# Changing a minibinder against a bacterial DUF1844 domain-containing protein

Target, the DUF1844 domain-containing protein: MSKEGEKTLGEGGAGPGKGTLSGNMPPAEFSGFILSMAQAAMIHLGELPDPVSGVKSRNLPQAGFSIDLIDMLVEKTRGNLTSEEQTLIERVRGDLKLLYVRATKG

Starting binder: LLLKMMKIYQKYETKLIKELGPKSLDPQIILRSMFAKKYKEFVVNDIDDDDEIEELDEEFEEEVEELIKKVLQ

Folding the sequences together gives this model.
Amino acid sequence: MSKEGEKTLGEGGAGPGKGTLSGNMPPAEFSGFILSMAQAAMIHLGELPDPVSGVKSRNLPQAGFSIDLIDMLVEKTRGNLTSEEQTLIERVRGDLKLLYVRATKG
Amino acid sequence: LLLKMMKIYQKYETKLIKELGPKSLDPQIILRSMFAKKYKEFVVNDIDDDDEIEELDEEFEEEVEELIKKVLQ
């Protein structure tokens, strides 16, 4: 319930949720979490640069691990997602697996 | 679709990090929420039109400029 502040802000010393952006933080959403994991996978696949360093690299074991985490979440959330959330995670999973296969071939 | 939209999203995520440094953390959450809503909309409605995807670039640019402005004021 209160995950949005703890994941990204290191909550604990902040005031009443009125940070630099005047407290208009969006609610925590499953879709955003899945897309963050997808980004990590795509960085490790070499499809995206690291957003801090700007360097592209390929680490297939790490990419596979990120995809495995998504597979695990599909199982752990079985029967508990909205239809839109289910459609999103399955599309992400499929796209990432395709990219992974392409990375192994080249 | 995922790769194309993620490339656009990350371009602006990187801009937030460069412009704001540690202050980019809250703006990153907001940008990711916007991205998640747009991606979900595209997937659910089976949108894969390049013109629609290019429009996201402009939408994200406007949002990022506003976020930077709010943080720096």

Nothing here was measured in an experiment; all structures and binding effects are computational predictions.

## L2V, F35Y, K40N

With the starting binder as the reference, what do L2V, F35Y and K40N do?

Prediction: Computed binding goes down sharply. In the binder's first helix, L2 lies against target M42, V92, D95 and L96; the shorter valine loses V92 and L96. In the second helix, N40 nearly lets go of target E84 and L88, while Y35 still meets target L35. Lost nonpolar packing is a likely cause.

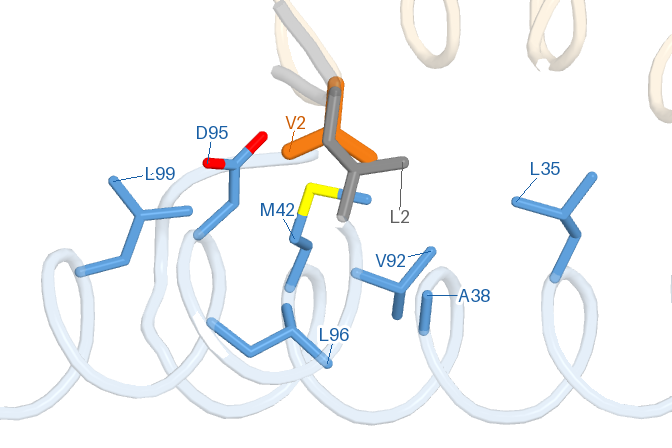
L2V near target M42, V92, D95 and L96, with the old side chain gray, the new one orange and target residues blue. Only one of the repeated predictions is pictured each time, with dashes for its possible hydrogen bonds; the discussion ignores those that don't recur across predictions.

## T14S, E19K, I68A

How does a mutant with T14S, E19K and I68A compare?

Prediction: It is predicted to bind about as well, so the reference stays. T14 only grazes target P51, whereas serine hydrogen-bonds to its backbone, with no evident net gain. Binder positions 19 and 68 make no lasting target contact.

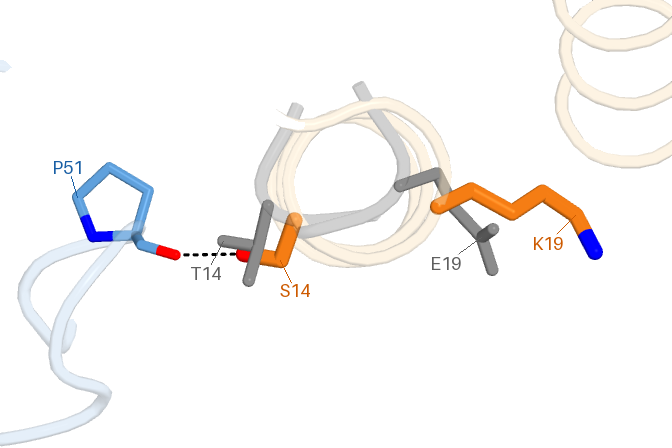
T14S and E19K, shown with target P51.

## L2S, I29L, K40Y

What follows from L2S, I29L and K40Y?

Prediction: The mutant is predicted to bind worse. Serine hydrogen-bonds to target D95 but gives up leucine's hydrophobic contacts, probably a poor trade. In the second helix, L29 keeps target M25 but loses P26, and Y40 exchanges target L88 for S31.

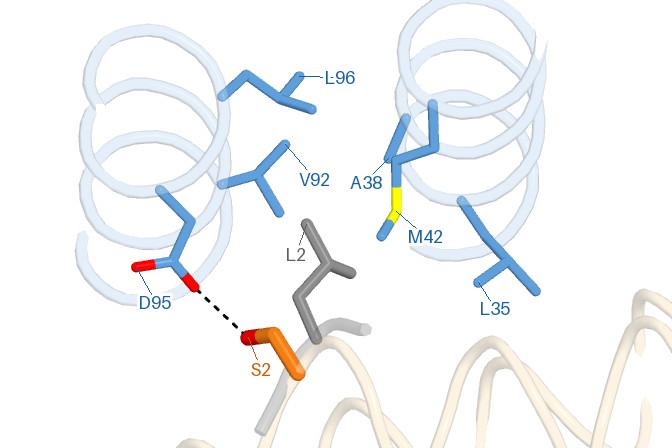
L2S beside target M42, V92, D95 and L96.

## M6T, L25F

Do M6T and L25F alter binding?

Prediction: Computed binding holds roughly level, and neither change is kept. In the first helix, threonine retains target Q39, M42 and L48 but loses L35 and A38. Binder L2 and L3 pick up target A38 and L48 respectively, perhaps compensating. Binder position 25 stays off the interface.

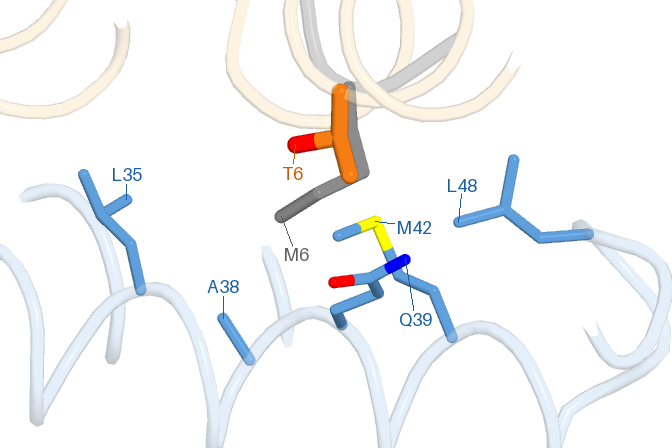
M6T among target L35, A38, Q39, M42 and L48.

## Q10M, I29R, S33M

Where do Q10M, I29R and S33M take the design?

Prediction: Computed binding goes down. M10 touches target I43, L48 and P51 but cannot supply glutamine's hydrogen bond to the target P49 backbone. R29 largely abandons the nonpolar target pair M25 and P26, and M33 moves from target P26 to E29. Any of these losses could contribute.

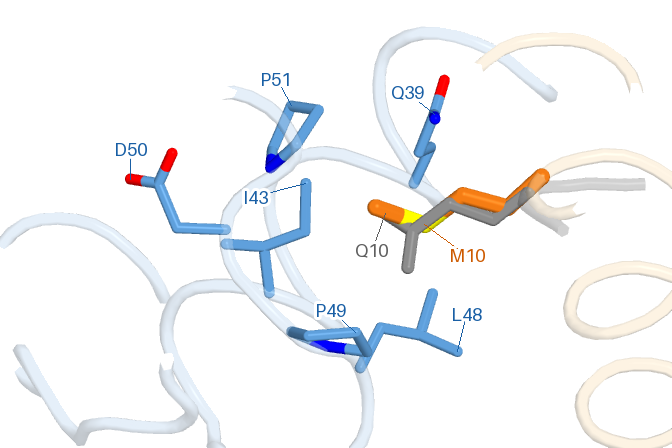
Q10M with target I43, L48, P49 and P51.

## L1Y, L2Y, V44I

What happens with L1Y, L2Y and V44I?

Prediction: This mutant is predicted to bind far worse. Y1 gains a hydrogen bond to target R91, but Y2 loses target V92 and L96, suggesting that the ring fits this patch less well than leucine. I44 keeps target E84, while nearby binder K40 loses both that residue and target L88.

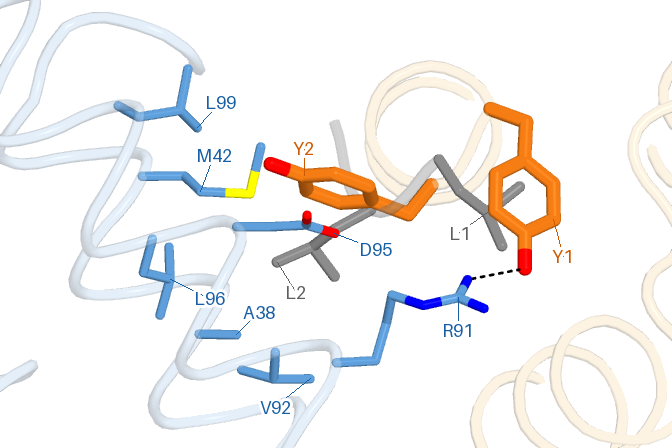
L1Y and L2Y near target M42, R91, V92 and D95.

## M6I, I30N

How do M6I and I30N fare?

Prediction: Computed binding falls. The branched I6 no longer reaches target L35, although T6 also lost it in a tolerated mutant. Suspicion therefore also falls on the second helix, where polar N30 meets target P26 and gives up isoleucine's hydrophobic contact with target L21.

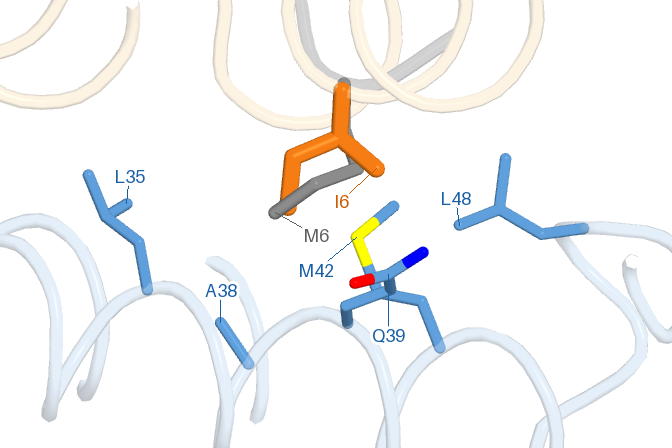
M6I among target L35, A38, Q39, M42 and L48.

## L3H, I17W

What is the effect of L3H with I17W in the first helix?

Prediction: The pair is predicted to bind worse. H3 keeps target M42 and hydrogen-bonds to target E47. However, W17 loses isoleucine's light touch on target P51 and V52, and binder Q10 also slips off that proline. The new hydrogen bonds apparently do not offset the other effects.

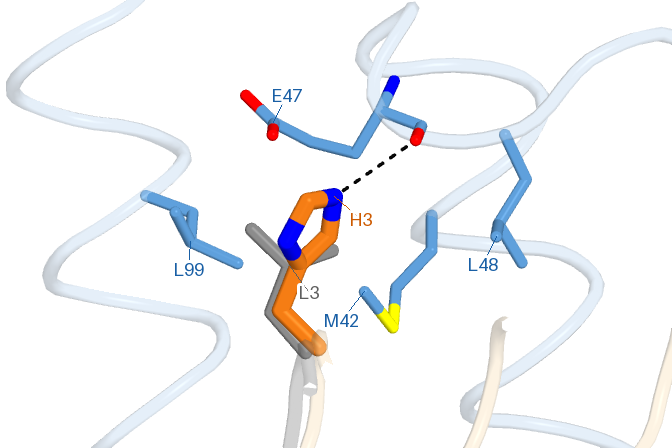
L3H beside target M42, E47, L48 and L99.

## I30K, R32K, Y39R

What if the second helix carries I30K, R32K and Y39R?

Prediction: Computed binding drops steeply. The mutant cannot be placed reliably, so its contacts are unknown. In the reference, I30 meets target L21, R32 hydrogen-bonds to target S36, and Y39 rests on target L35, L88 and V92. Putting charges against those hydrophobic surfaces is plausibly costly.

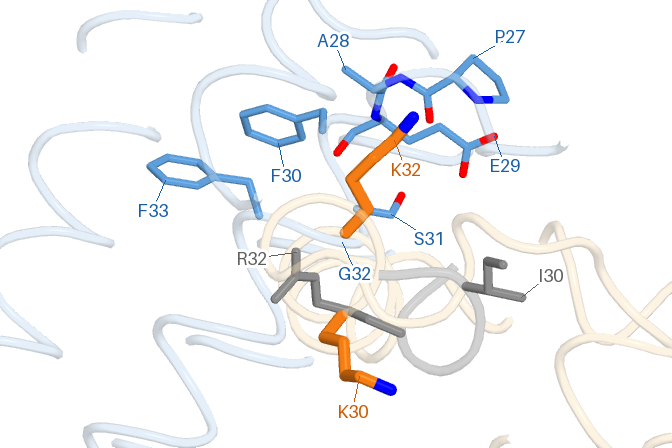
I30K and R32K, with the mutant laid onto the reference pose, near target residues P27 through F33.

## K40E, E41Y

How does binding respond to K40E and E41Y?

Prediction: Computed binding goes up, and this mutant becomes the reference. E40 preserves lysine's packing against target E84 and L88 and accepts a hydrogen bond from target S31. Binder S33 also gains one with target E29. Position 41 has no steady target contact, making K40E the likelier contributor, though it is not tested alone.

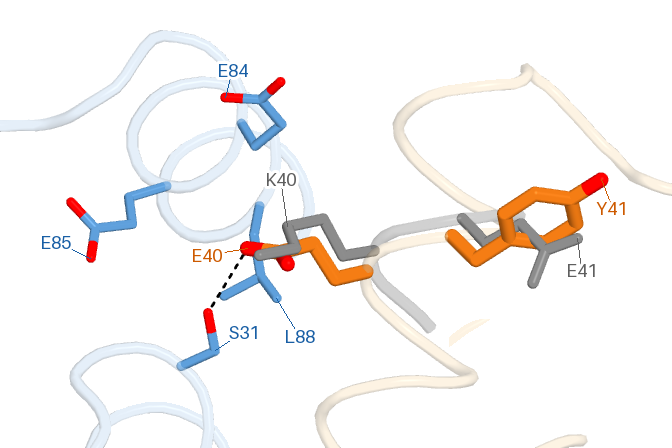
K40E and E41Y with target S31, E84, E85 and L88.

## Y9F, E13Q, T14V

What do Y9F, E13Q and T14V do in the first helix?

Prediction: The mutant is predicted to bind better, and all three changes join the reference. Q13 keeps the hydrogen bond to target Q39 and adds contact with target P51. V14 settles against the same proline, which threonine only brushed, while F9, like tyrosine, hardly meets target Q39. Covering the nonpolar proline ring may explain the gain.

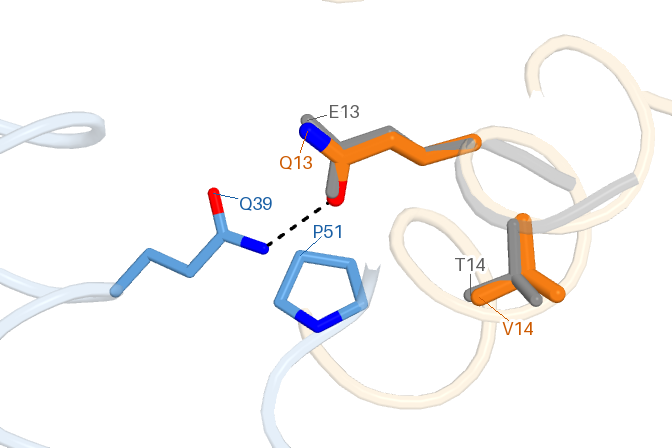
E13Q and T14V beside target Q39 and P51.

## L25K, D26V, I29L

Do L25K, D26V and I29L shift the result?

Prediction: Computed binding is essentially unchanged, and the reference stands. K25 stays off the target, and V26 meets target M25 as aspartate did. L29 keeps target P26 but loses M25, so this end of the second helix seems to allow some repacking.

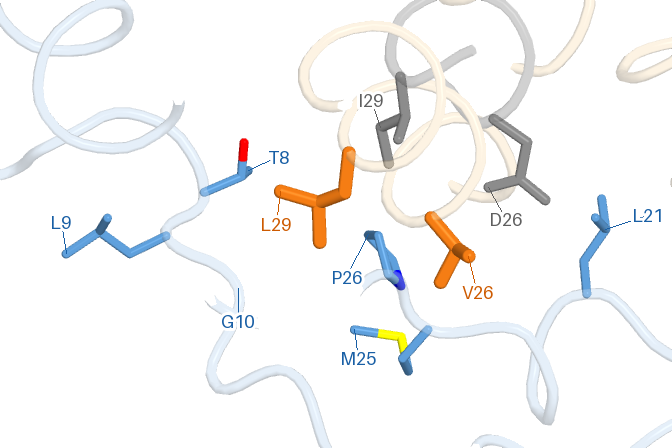
D26V and I29L near target L21, M25 and P26.

## I17K, K37N

How does the mutant with I17K and K37N compare?

Prediction: It is predicted to bind worse. In the current reference, I17 rests on target P51; lysine loses that contact, as does binder Q13. In the second helix, neutral N37 cannot maintain lysine's salt bridge to target E29. Both packing and charge pairing may matter.

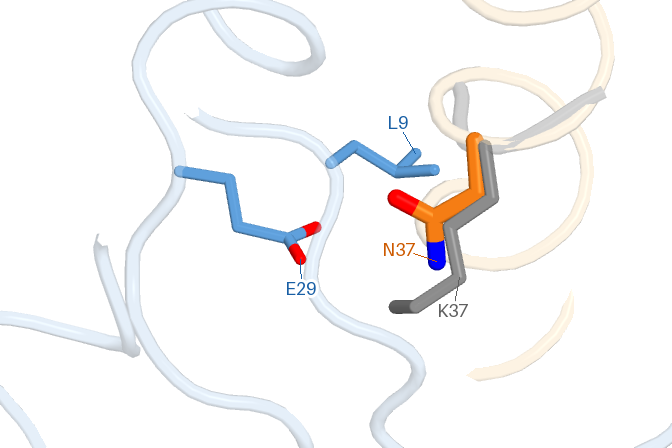
K37N near target L9 and E29, with the old binder laid onto the new pose.

## R32M, E62K, K70E

What comes of R32M, E62K and K70E?

Prediction: Computed binding stays about the same, so none is carried forward. M32 trades arginine's hydrogen bonds to target S36 and Q39 for packing on target L35, while still touching S36. In the third helix, K62 is off the interface and E70 only skims target L21.

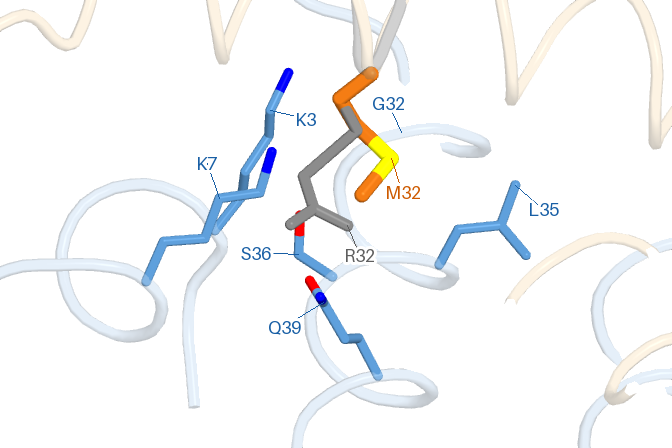
R32M near target L35, S36 and Q39, with the old binder laid onto the new pose.

## D26Y, A36L, E40N

What do D26Y, A36L and E40N do in the second helix?

Prediction: The mutant is predicted to bind much worse. Where A36 touches only target S31, leucine also meets target E29, G32 and L35. Binder M6, R32 and S33 each lose an interaction, suggesting crowding. Y26 keeps target M25 and N40 hydrogen-bonds to target E84, but neither change can be cleared of blame.

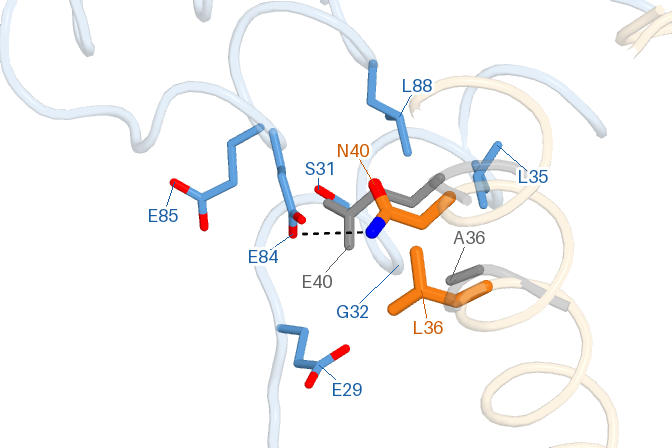
A36L and E40N with target S31, G32, L35, E84 and L88.

## I29W, R32Y, A36S

How do I29W, R32Y and A36S fare together?

Prediction: Computed binding goes down. W29 keeps target M25 but swaps P26 for S36. Y32 retains a hydrogen bond to target Q39 but loses the one to target S36, and the new serine still touches target S31. These modest shifts do not clearly explain the decline.

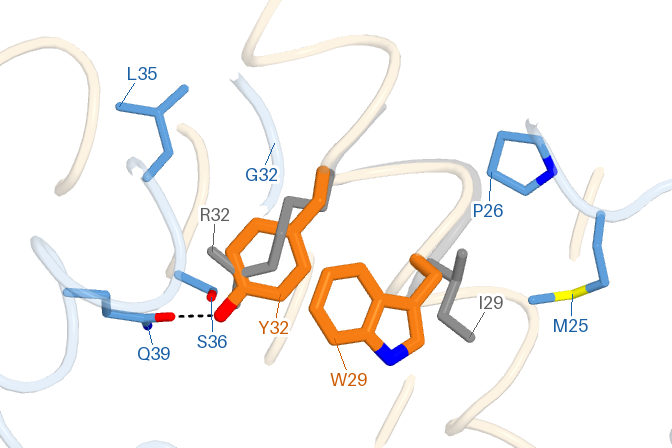
I29W and R32Y near target M25, P26, S36 and Q39.

## R32M, F42M, F60L

What happens when R32M comes with F42M and F60L?

Prediction: This mutant is predicted to bind better and becomes the reference. Flexible, nonpolar M32 lies along target G32, L35 and S36 in place of arginine's hydrogen bonds, and binder L3 and K7 gain target L48. Positions 42 and 60 make no steady target contact but might adjust the binder's own packing. R32M brought no gain with different partners, so it cannot take sole credit.

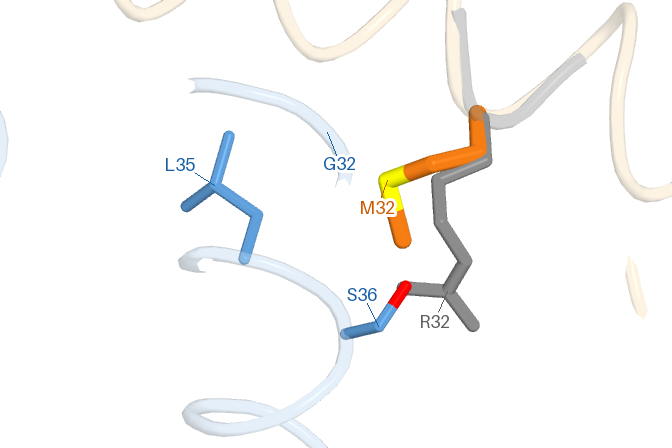
R32M against target G32, L35 and S36, with the old binder laid onto the new pose.

## V14K, K70E

What is the effect of V14K and K70E?

Prediction: Computed binding declines. K14 still touches target P51, but brings a charge to a nonpolar contact, and E70 merely grazes target T20. Binder L3 and M6 both lose target L48, so the first helix may sit less snugly.

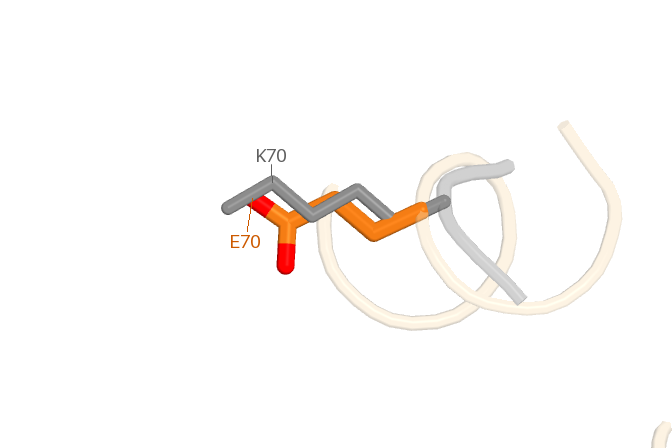
K70E, with the old binder laid onto the new pose and no target residue close enough to draw.

## L3A, Y39H, E40D

Where do L3A, Y39H and E40D leave binding?

Prediction: The mutant is predicted to bind far worse. Alanine gives up nearly all of leucine's contact with target M42, E47, L48 and L99. The smaller H39 keeps target L35 but loses L88 and V92, while D40 hydrogen-bonds to target S31 but loses target E84. Reduced hydrophobic packing on both helices is the likely cause.

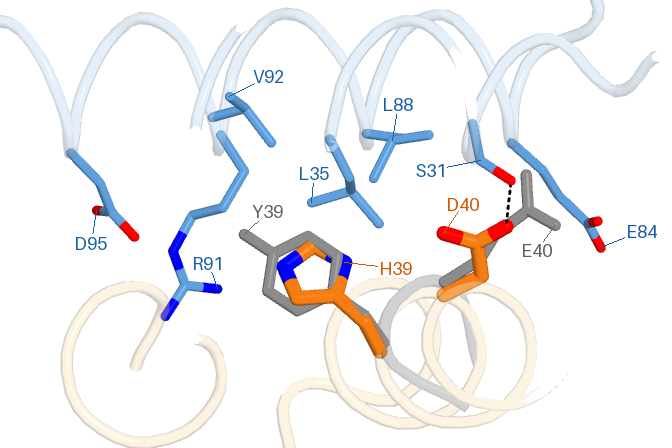
Y39H and E40D among target S31, L35, E84, L88 and V92.

## The final design

The best design carries Y9F, E13Q, T14V, R32M, K40E, E41Y, F42M and F60L. It is predicted to bind far better than the start, with a confidently modelled interface.

Final binder: LLLKMMKIFQKYQVKLIKELGPKSLDPQIILMSMFAKKYEYMVVNDIDDDDEIEELDEELEEEVEELIKKVLQ

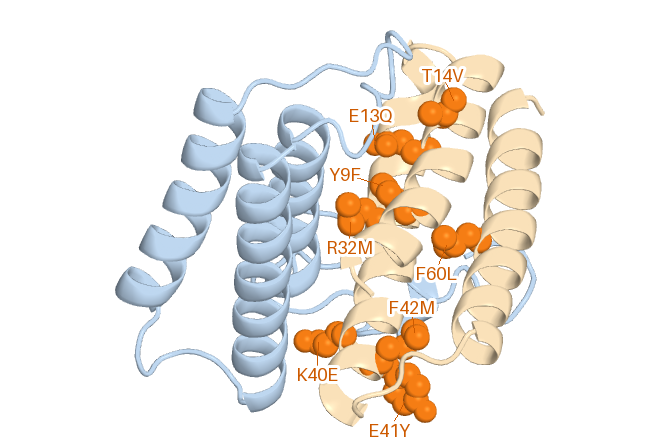
The final complex, with the target pale blue, the binder pale orange and side chains that differ from the start as orange spheres.

## What this target wants from a binder

Because changes came in groups, these preferences are inferences. On the first helix, the predictions favor leucines at 2 and 3, covering the hydrophobic surface around target M42, L48, V92 and L96. Position 6 holds methionine, though threonine appears tolerated. Glutamines at 10 and 13 supply hydrogen bonds to the target's P49 backbone and Q39, while nonpolar V14 and I17 cover target P51.

On the second helix, they favor an aliphatic residue at 29, methionine or arginine at 32, a small alanine at 36, and lysine at 37 opposite target E29. Tyrosine at 39 spans target L35, L88 and V92, and glutamate at 40 lies against target E84 and L88.

The predictions argue against shrinking either leucine, placing tyrosine at 2, adding bulk at 36, or putting charges on the nonpolar contacts at 14, 17, 29 and 39. A new hydrogen bond seldom appears to repay lost hydrophobic packing.